Reading side-chain changes in a minibinder for carbon monoxide dehydrogenase

The target is carbon monoxide dehydrogenase from Chloroflexota, in a sequence that may be only one of its domains.

Target sequence: MILKDSFTVDAPLEDVWAFLQDIPRLSACIPGIEEVEEIEPDVYRGVMKVKVGPLSAKFSGQVKVLERVAPERLVALVEGEDHSSASSAKATFKGVLTREKNGTRLEYETDVSMRGRLAQFGFAVIRGTAKKMTGIFAKNMQEALKS

Starting binder sequence: SEKAEFLDEAFDFMAEANHLIEEYEDEDPEAVAVLKKLQSRGTKLYEEARDNPNISEKRLRKLRRILRELRAKLDEVKRKLQ

Folding the sequences together gives this model.
């Protein structure tokens, strides 16, 4: 399942790129993120609480940065499990930054797969959750960069 | 196990309710409102059993009875939509 979106941040490209490399600041902008820890270079372990349909899920997993082309491109692999529903999720995130006259455009594509019981709620539910989370992230990131 | 079977049945109920809600959300708001209430009730049954490692057989039988009642109501709404 491919999810695409984009938004513009009112900040210079260099500041946006630096923000994306600062995992503590970045994770604070993502709703539901807990227990984020770097376990080796470019590999992070964490917990995310997210609502999937009527259920609250708790995914434990890892993020691996697979490619970094400063200051414009990032590829990451995200994997996690929710033990209570015997479900797992995997996502490949690809993000690109572009200079604009009045800010920086972040375009991204996420290829998401989910297995197990939570996958029965279907694509529309997963897409809706992801879109809501992206909206919150974009707002929080803009606030963080206004300093 | 009896708990595992109940969790499966309750999850199937929640998923079916969700698909009906998505299918009819724009066509029959009143039916969707009923489906959402049924789903919420079924979700609470699922969560009680899931979150209680020591749930008694007596309690589990009661949850299963309630789930059957919710299933019957779901089927009634489904018939009216078709």
């Amino acid at each position: 399942m491919i999810l695409k979106d984009s938004f513009t941040v009112d900040a210079p490209l260099e500041d946006v790129w630096a923000f994306l490399q600062d995992i503590p600041r970045l994770s604070a902008c993502i709703p539901g993120i807990e227990e984020v820890e770097e376990i080796e270079p470019d590999v992070y372990r964490g917990v995310m609480k997210v609502k999937v349909g009527p259920l609250s899920a708790k995914f434990s997993g890892q993020v691996k940065v697979l490619e970094r082309v400063a200051p414009e491109r990032l590829v990451a692999l995200v994997e996690g499990e929710d033990h209570s529903s015997a479900s797992s999720a995997k996502a490949t995130f690809k993000g690109v930054l572009t200079r604009e006259k009045n800010g920086t455009r972040l375009e991204y594509e996420t290829d998401v797969s989910m297995r197990g019981r939570l996958a029965q709620f279907g694509f529309a539910v997963i897409r809706g959750t992801a879109k809501k989370m992206t909206g919150i992230f974009a707002k929080n990131m803009q606030e963080a960069l206004k300093s | 196990s009896e708990k595992a079977e109940f969790l499966d049945e309750a999850f199937d109920f929640m998923a079916e309710a969700n698909h009906l809600i998505e299918e009819y959300e724009d066509e029959d708001p009143e039916a969707v409102a009923v489906l959402k209430k049924l789903q919420s009730r079924g979700t609470k049954l699922y969560e009680e059993a899931r979150d209680n490692p020591n749930i008694s057989e007596k309690r589990l039988r009661k949850l299963r009875r309630i789930l059957r009642e919710l299933r019957a109501k779901l089927d009634e709404v489904k018939r009216k939509l078709q």

Every structure and every verdict below comes from computation; nothing here has been measured in a laboratory.

Variant 1. Problem: The reference is at first the starting design, and a variant replaces it only if it is predicted to bind better. The reference has no reliably predicted placement on the target, so what E22, in the binder's helix 1, touches is unknown. What does E22W do, trading a negative charge for a large aromatic ring? Solution: The change is computed to be unfavorable, and E22 stays. The variant has no dependable placement either, so contacts cannot explain the result.

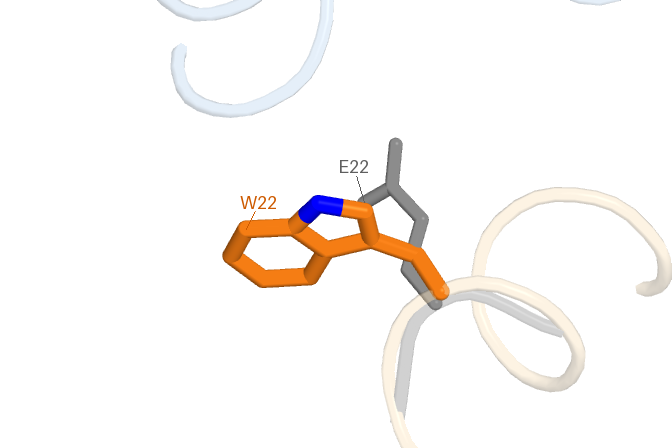
E22W, with the old binder laid onto the new pose: old side chain gray, new one orange, and no target residue (these would be blue) close enough to draw. Throughout, dashed lines are the polar contacts of just the one model drawn; the text counts only contacts that most of the models share.

Variant 2. Problem: F11 and M14 both sit in helix 1 of the binder, their partners still unknown. F11E/M14I puts an acid in place of an aromatic ring and swaps one nonpolar side chain for another. Does the pair help? Solution: Predicted affinity falls, and the reference is unchanged. Losing a large nonpolar group at 11 may be the cost, but the two changes came together and no trustworthy pose separates them.

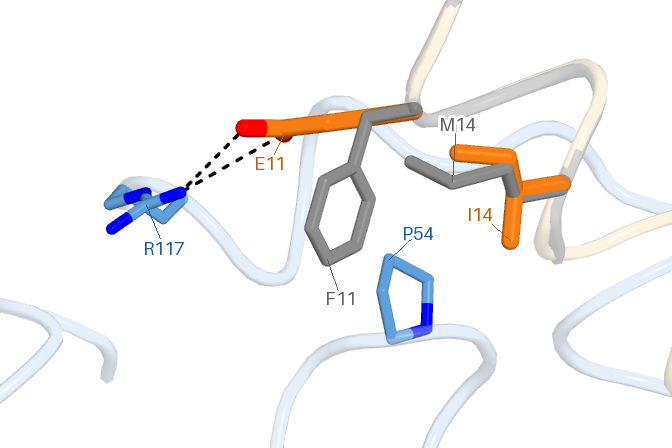
F11E/M14I, with the old binder laid onto the new pose, near the target's P54 and R117.

Variant 3. Problem: Now position 11 changes alone. F11N replaces the ring with a small, polar, uncharged side chain, and the contacts of F11 are still unresolved. Is a polar group without charge acceptable here? Solution: F11N is predicted to be deleterious, so F11 remains. The pose is again uncertain, but the result would fit a position that prefers a nonpolar side chain.

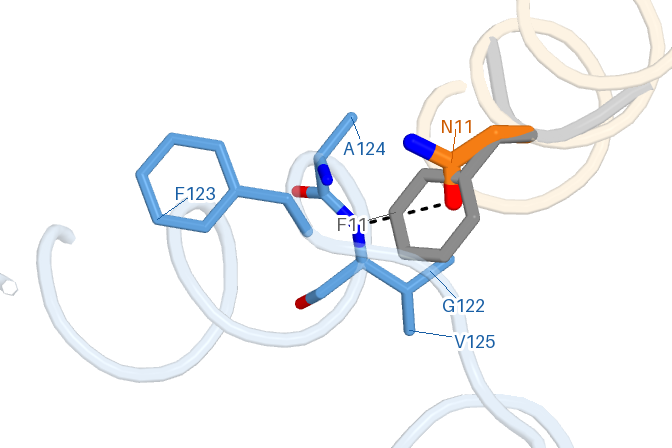
F11N, with the old binder laid onto the new pose, near the target's G122, F123, A124 and V125.

Variant 4. Problem: D12 is the next residue along helix 1, and its surroundings are equally unclear. D12R reverses its charge, from negative to positive. How much does that matter? Solution: Hardly at all: the change is predicted to be neutral, and the reference keeps D12. Perhaps this side chain has no close charged partner, though no reliable pose confirms it.

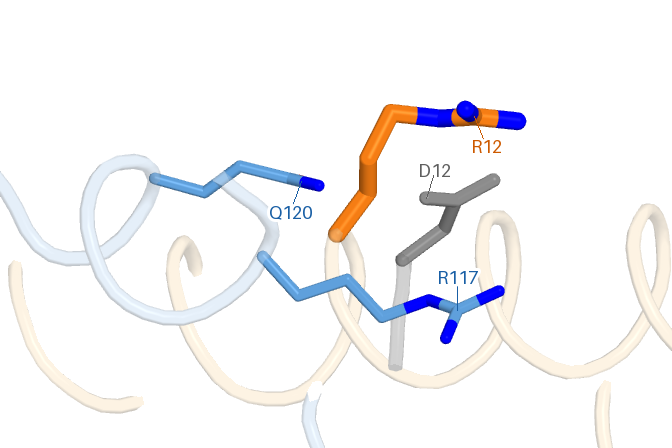
D12R, near the target's R117 and Q120.

Variant 5. Problem: F11Q/M14I brings a longer polar, uncharged side chain to position 11, again alongside isoleucine at 14. The old contacts of both residues remain unknown. Does the extra length rescue a polar group? Solution: The combination is computed to be unfavorable and is not kept. Polarity at 11 is again a plausible cause, but M14I may contribute, and no dependable pose shows how.

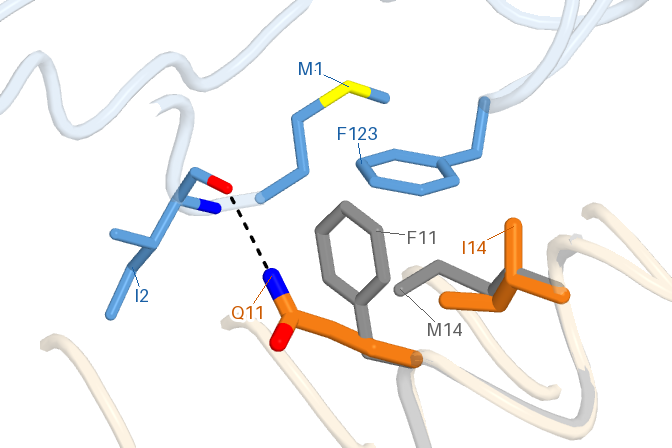
F11Q/M14I, with the old binder laid onto the new pose, near the target's M1, I2 and F123.

Variant 6. Problem: A4 lies near the beginning of helix 1, with no contacts that can be assigned. What follows from A4N, which exchanges a tiny nonpolar side chain for a polar one? Solution: Predicted affinity stays about where it was, and A4 is retained. The simplest reading is that this position lies away from the target, but the uncertain pose leaves that open.

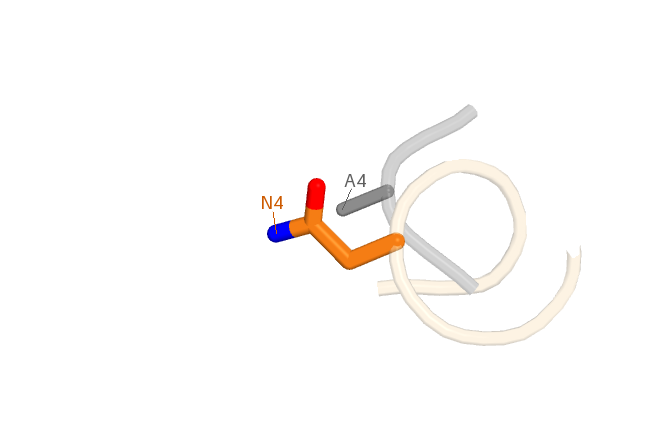
A4N, with no target residue close enough to draw.

Variant 7. Problem: Attention shifts to T43 in helix 2 and E76 in helix 3, neither with known contacts. T43V/E76R makes the first side chain nonpolar and turns the second from negative to positive. Is the pair an improvement? Solution: Predicted affinity rises, and both changes enter the reference. A confident pose now appears, in which V43 rests against the target's P54 and L55, a sensible match of nonpolar surfaces. R76 makes no lasting contact with the target. That points toward V43, but the two were never tested apart.

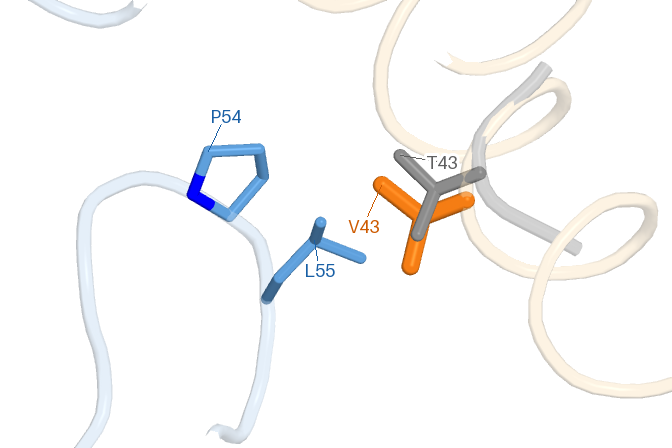
T43V, near the target's P54 and L55.

Variant 8. Problem: With a pose to consult, E22 is seen only grazing the target's A124 and V125. E22F offers those nonpolar neighbors an aromatic ring. Does it gain a grip? Solution: The change is predicted to be deleterious, and E22 stays. The variant loses its reliable pose, so no new contacts can be read. A bulky nonpolar group may simply be poorly accommodated here, in keeping with E22W.

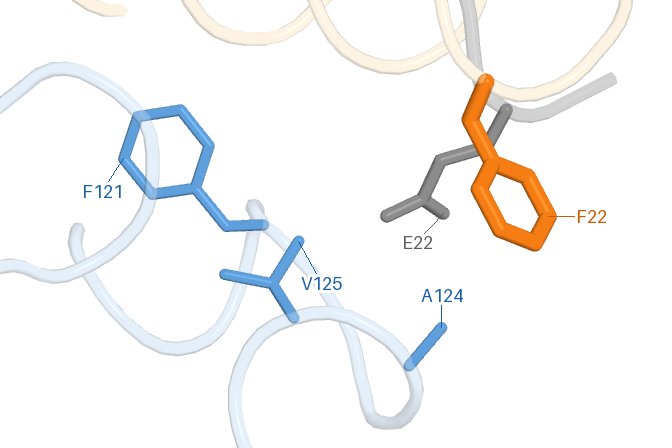
E22F, near the target's F121, A124 and V125.

Variant 9. Problem: F11 proves to be well buried, lying against the target's L55, R117, L118 and F121. F11D substitutes a short acid. Could attraction to R117 make up for the lost ring? Solution: Apparently not: predicted affinity falls sharply, the confident pose disappears, and F11 remains. A small charged group is likely a poor partner for L55, L118 and F121, whatever it might offer R117.

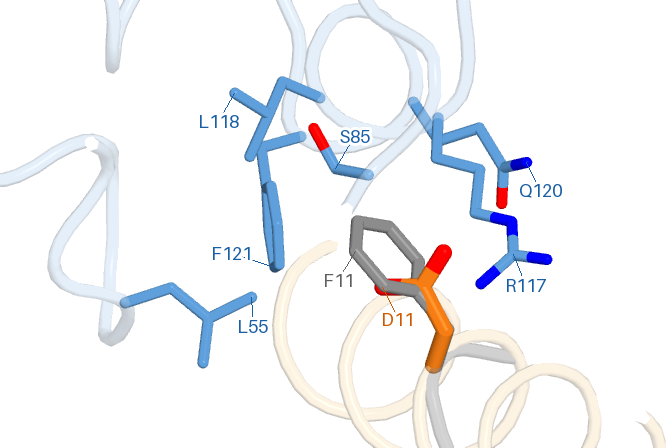
F11D, laid onto the earlier design's pose, near the target's L55, S85, R117, L118, Q120 and F121.

Variant 10. Problem: N18, in helix 1, lies against the target's F121. N18Q keeps the same amide group but extends the side chain. Is the added reach useful? Solution: N18Q is predicted to be beneficial and joins the reference. Q18 now meets the target's V125, while the neighboring H19 gains a hydrogen bond from its side chain to the backbone of F121. The longer side chain probably reaches a part of the surface that asparagine could not.

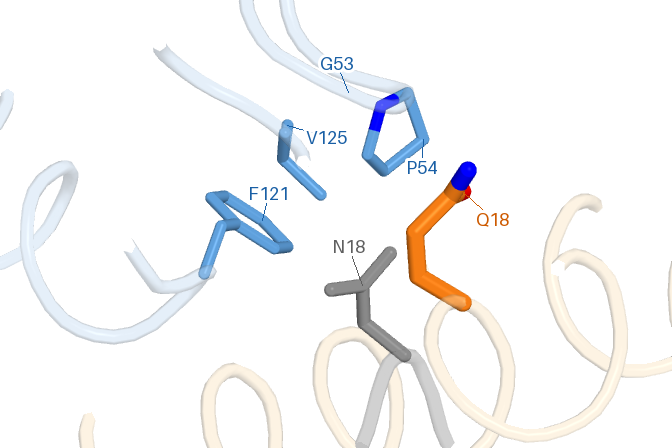
N18Q, near the target's G53, P54, F121 and V125.

Variant 11. Problem: F11 still covers the target's L55, R117, L118 and F121. F11V keeps the position nonpolar but makes it much smaller. Does the loss of size hurt or help? Solution: Predicted affinity rises by a large margin, and V11 becomes part of the reference. V11 touches R117, Q120 and F121, giving up L55 and L118. Elsewhere, the backbone of D8 hydrogen-bonds to Q120, Q18 reaches G53, and Y46 settles against R117. A smaller nonpolar side chain may give these neighbors room to come closer.

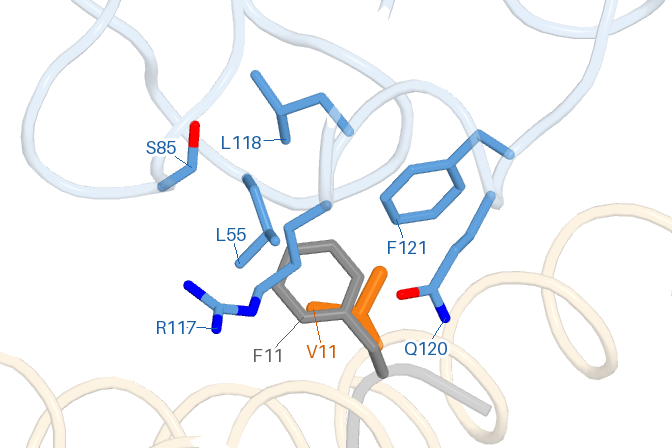
F11V, near the target's L55, S85, R117, L118, Q120 and F121.

Variant 12. Problem: In helix 2, V43 lies on the target's P54 and L55, and Y46 on L55 and R117. V43T/Y46H makes one side chain more polar and the other a smaller ring. Can the helix hold its place? Solution: The pair is computed to be unfavorable and is dropped. T43 keeps only P54, and H46 just brushes L55, although D12 gains a hydrogen bond to Q120. Reduced nonpolar contact is a likely cause, but the shares of the two changes are unknown.

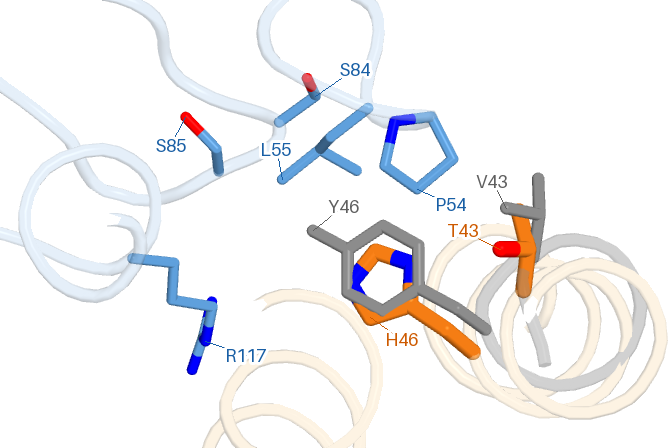
V43T/Y46H, near the target's P54, L55, S84, S85 and R117.

Variant 13. Problem: V11 touches the target's R117, Q120 and F121, while Y46 covers L55 and R117. V11F/Y46W enlarges both side chains, restoring the original ring at 11. Is bigger better? Solution: Predicted affinity drops steeply, and neither change is kept. F11 recovers L55 and L118, and H19 finds new contacts with Q120 and F121. However, W46 no longer meets R117, L7 loses R117, the D8 backbone loses Q120, and Q18 loses G53. The added bulk may push neighbors away, though the pair cannot be split.

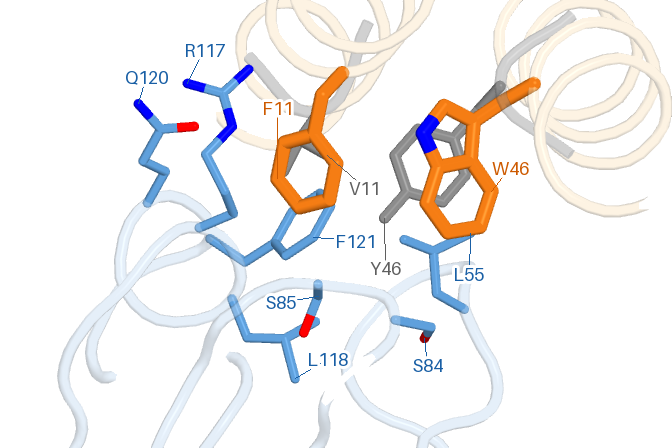
V11F/Y46W, near the target's L55, S84, S85, R117, L118, Q120 and F121.

Variant 14. Problem: A15 rests on the target's F121, and Q18 on G53, F121 and V125. A15T/Q18N enlarges the first side chain and shortens the second. What does the interface make of the exchange? Solution: The combination is predicted to be strongly deleterious, so A15 and Q18 remain. T15 still meets F121, but N18 only skims V125, and the hydrogen bond from H19 to the F121 backbone is gone. The shorter reach at 18 fits the earlier gain from N18Q, yet A15T may also do harm.

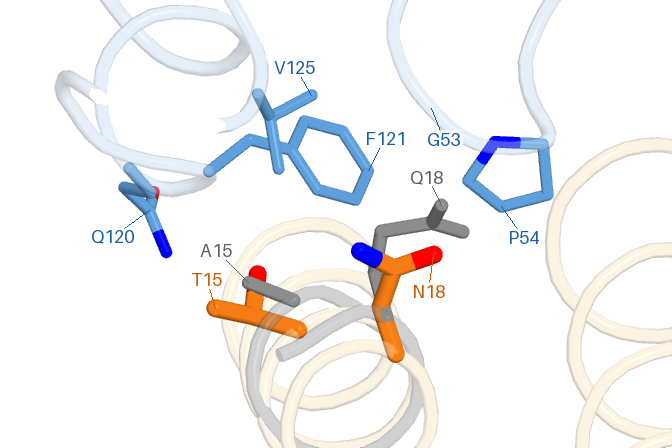
A15T/Q18N, near the target's G53, P54, Q120, F121 and V125.

Variant 15. Problem: D12R returns, this time with a confident pose to judge it by. D12 makes only slight contact with the target's Q120. Does reversing the charge matter now? Solution: It is again predicted to be neutral, and D12 stays. R12 also makes only slight contact with Q120, and the D8 backbone loses its hydrogen bond to that residue. A side chain so lightly engaged probably has little influence, whatever its charge.

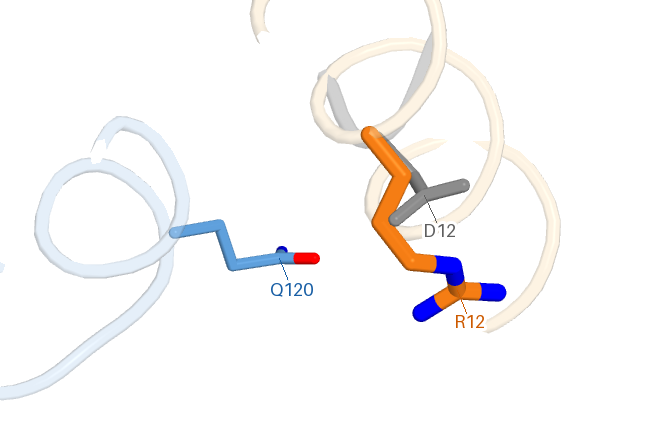
D12R, near the target's Q120.

Variant 16. Problem: Q39 and Y46 both belong to helix 2. Q39 lies against the target's P54, and Y46 against L55 and R117. Q39Y/Y46L adds a ring at one position and removes one at the other. Does the trade balance? Solution: Far from it: predicted affinity falls heavily, and the reference is unchanged. No reliable pose survives, so the new contacts are unknown. Losing the aromatic, partly polar tyrosine at 46 may matter, but Q39Y could be equally responsible.

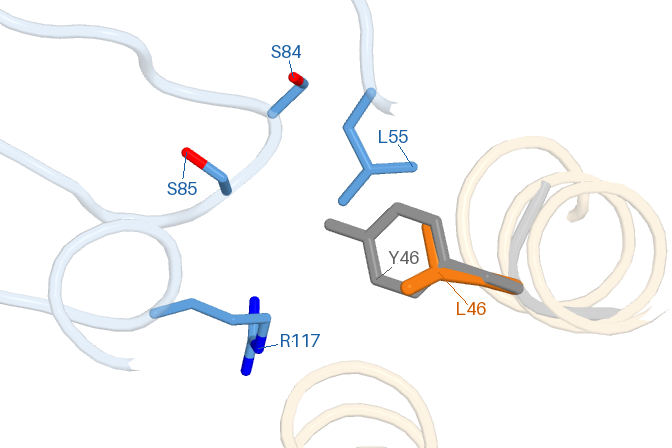
Y46L, laid onto the earlier design's pose, near the target's L55, S84, S85 and R117.

Variant 17. Problem: L7, in helix 1, touches the target's R117, and R50, in helix 2, touches S84. L7F/R50M introduces a larger ring and removes a positive charge. Are these contacts easily replaced? Solution: The pair is computed to be highly unfavorable and is rejected. Yet F7 still meets R117, M50 still meets S84, and D12 gains a hydrogen bond to Q120. What disappears is the salt bridge between D8 and R117, a plausible part of the cost, though the contacts do not show which change is to blame.

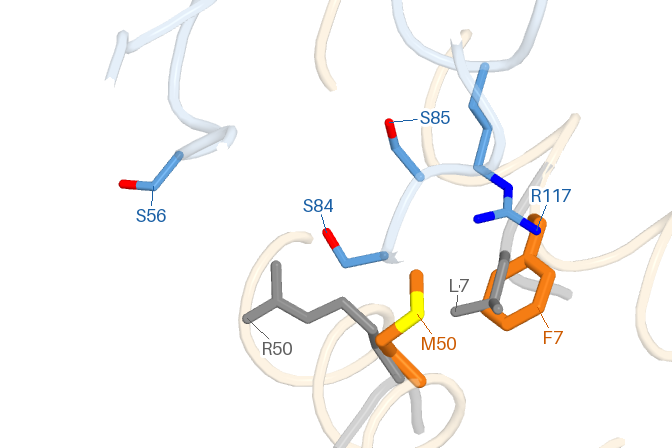
L7F/R50M, near the target's S56, S84, S85 and R117.

Variant 18. Problem: E22 barely reaches the target's V125, and Q39 lies on P54. E22F/Q39E brings a ring to the first position and a negative charge to the second. Does the ring now find a use? Solution: It finds V125, but predicted affinity still falls sharply, and both changes are discarded. E39 keeps P54, while Q18 shifts onto P54 and gives up F121 and V125. The large ring may displace Q18, though Q39E cannot be ruled out as a cause.

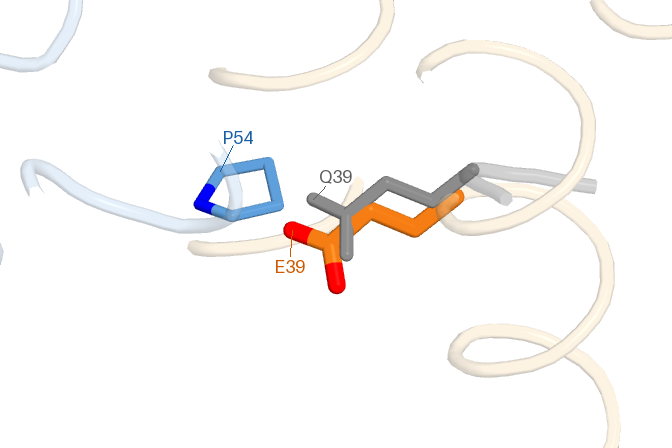
Q39E, near the target's P54.

The best design overall is therefore the reference set by F11V, which also carries T43V/E76R and N18Q. It is predicted to bind far better than the starting design, with a confident pose.

Final binder sequence: SEKAEFLDEAVDFMAEAQHLIEEYEDEDPEAVAVLKKLQSRGVKLYEEARDNPNISEKRLRKLRRILRELRAKLDRVKRKLQ

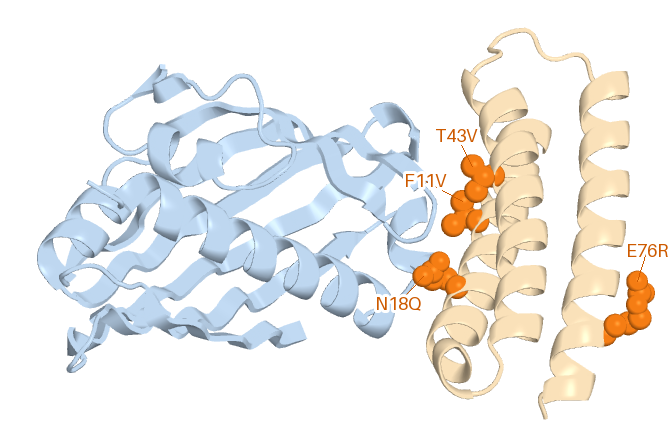
The whole final complex, target pale blue and binder pale orange, with the side chains that differ from the start as orange spheres.

What this target wants from a binder, as far as the predictions can say, is a compact nonpolar core edged with well-placed polar groups. Position 11 is the clearest case. It faces the target's R117, Q120 and F121, and the predictions favor valine over phenylalanine there. Asparagine and aspartate are unfavorable on their own, and glutamate and glutamine are unfavorable alongside M14I.

At 18, glutamine is favored over asparagine, probably for its reach toward G53, F121 and V125. In helix 2, valine at 43 suits P54 and L55, and tyrosine at 46 suits L55 and R117. Both preferences rest on paired changes, so they are less certain. The acid at D8 pairs with R117 and H19 bonds to the F121 backbone; neither was varied, but both look worth protecting.

Large aromatic rings at 22 are best avoided, since tryptophan and phenylalanine are each unfavorable alone. Positions 4 and 12 tolerate the changes tried and offer little to gain from them. Changes at 7, 14, 15, 39 and 50 appear only in unfavorable pairs, so the predictions favor leaving those residues alone without proving that any one is essential. The broader lesson is that filling more space is not enough: a side chain must also leave its neighbors free to keep their own contacts.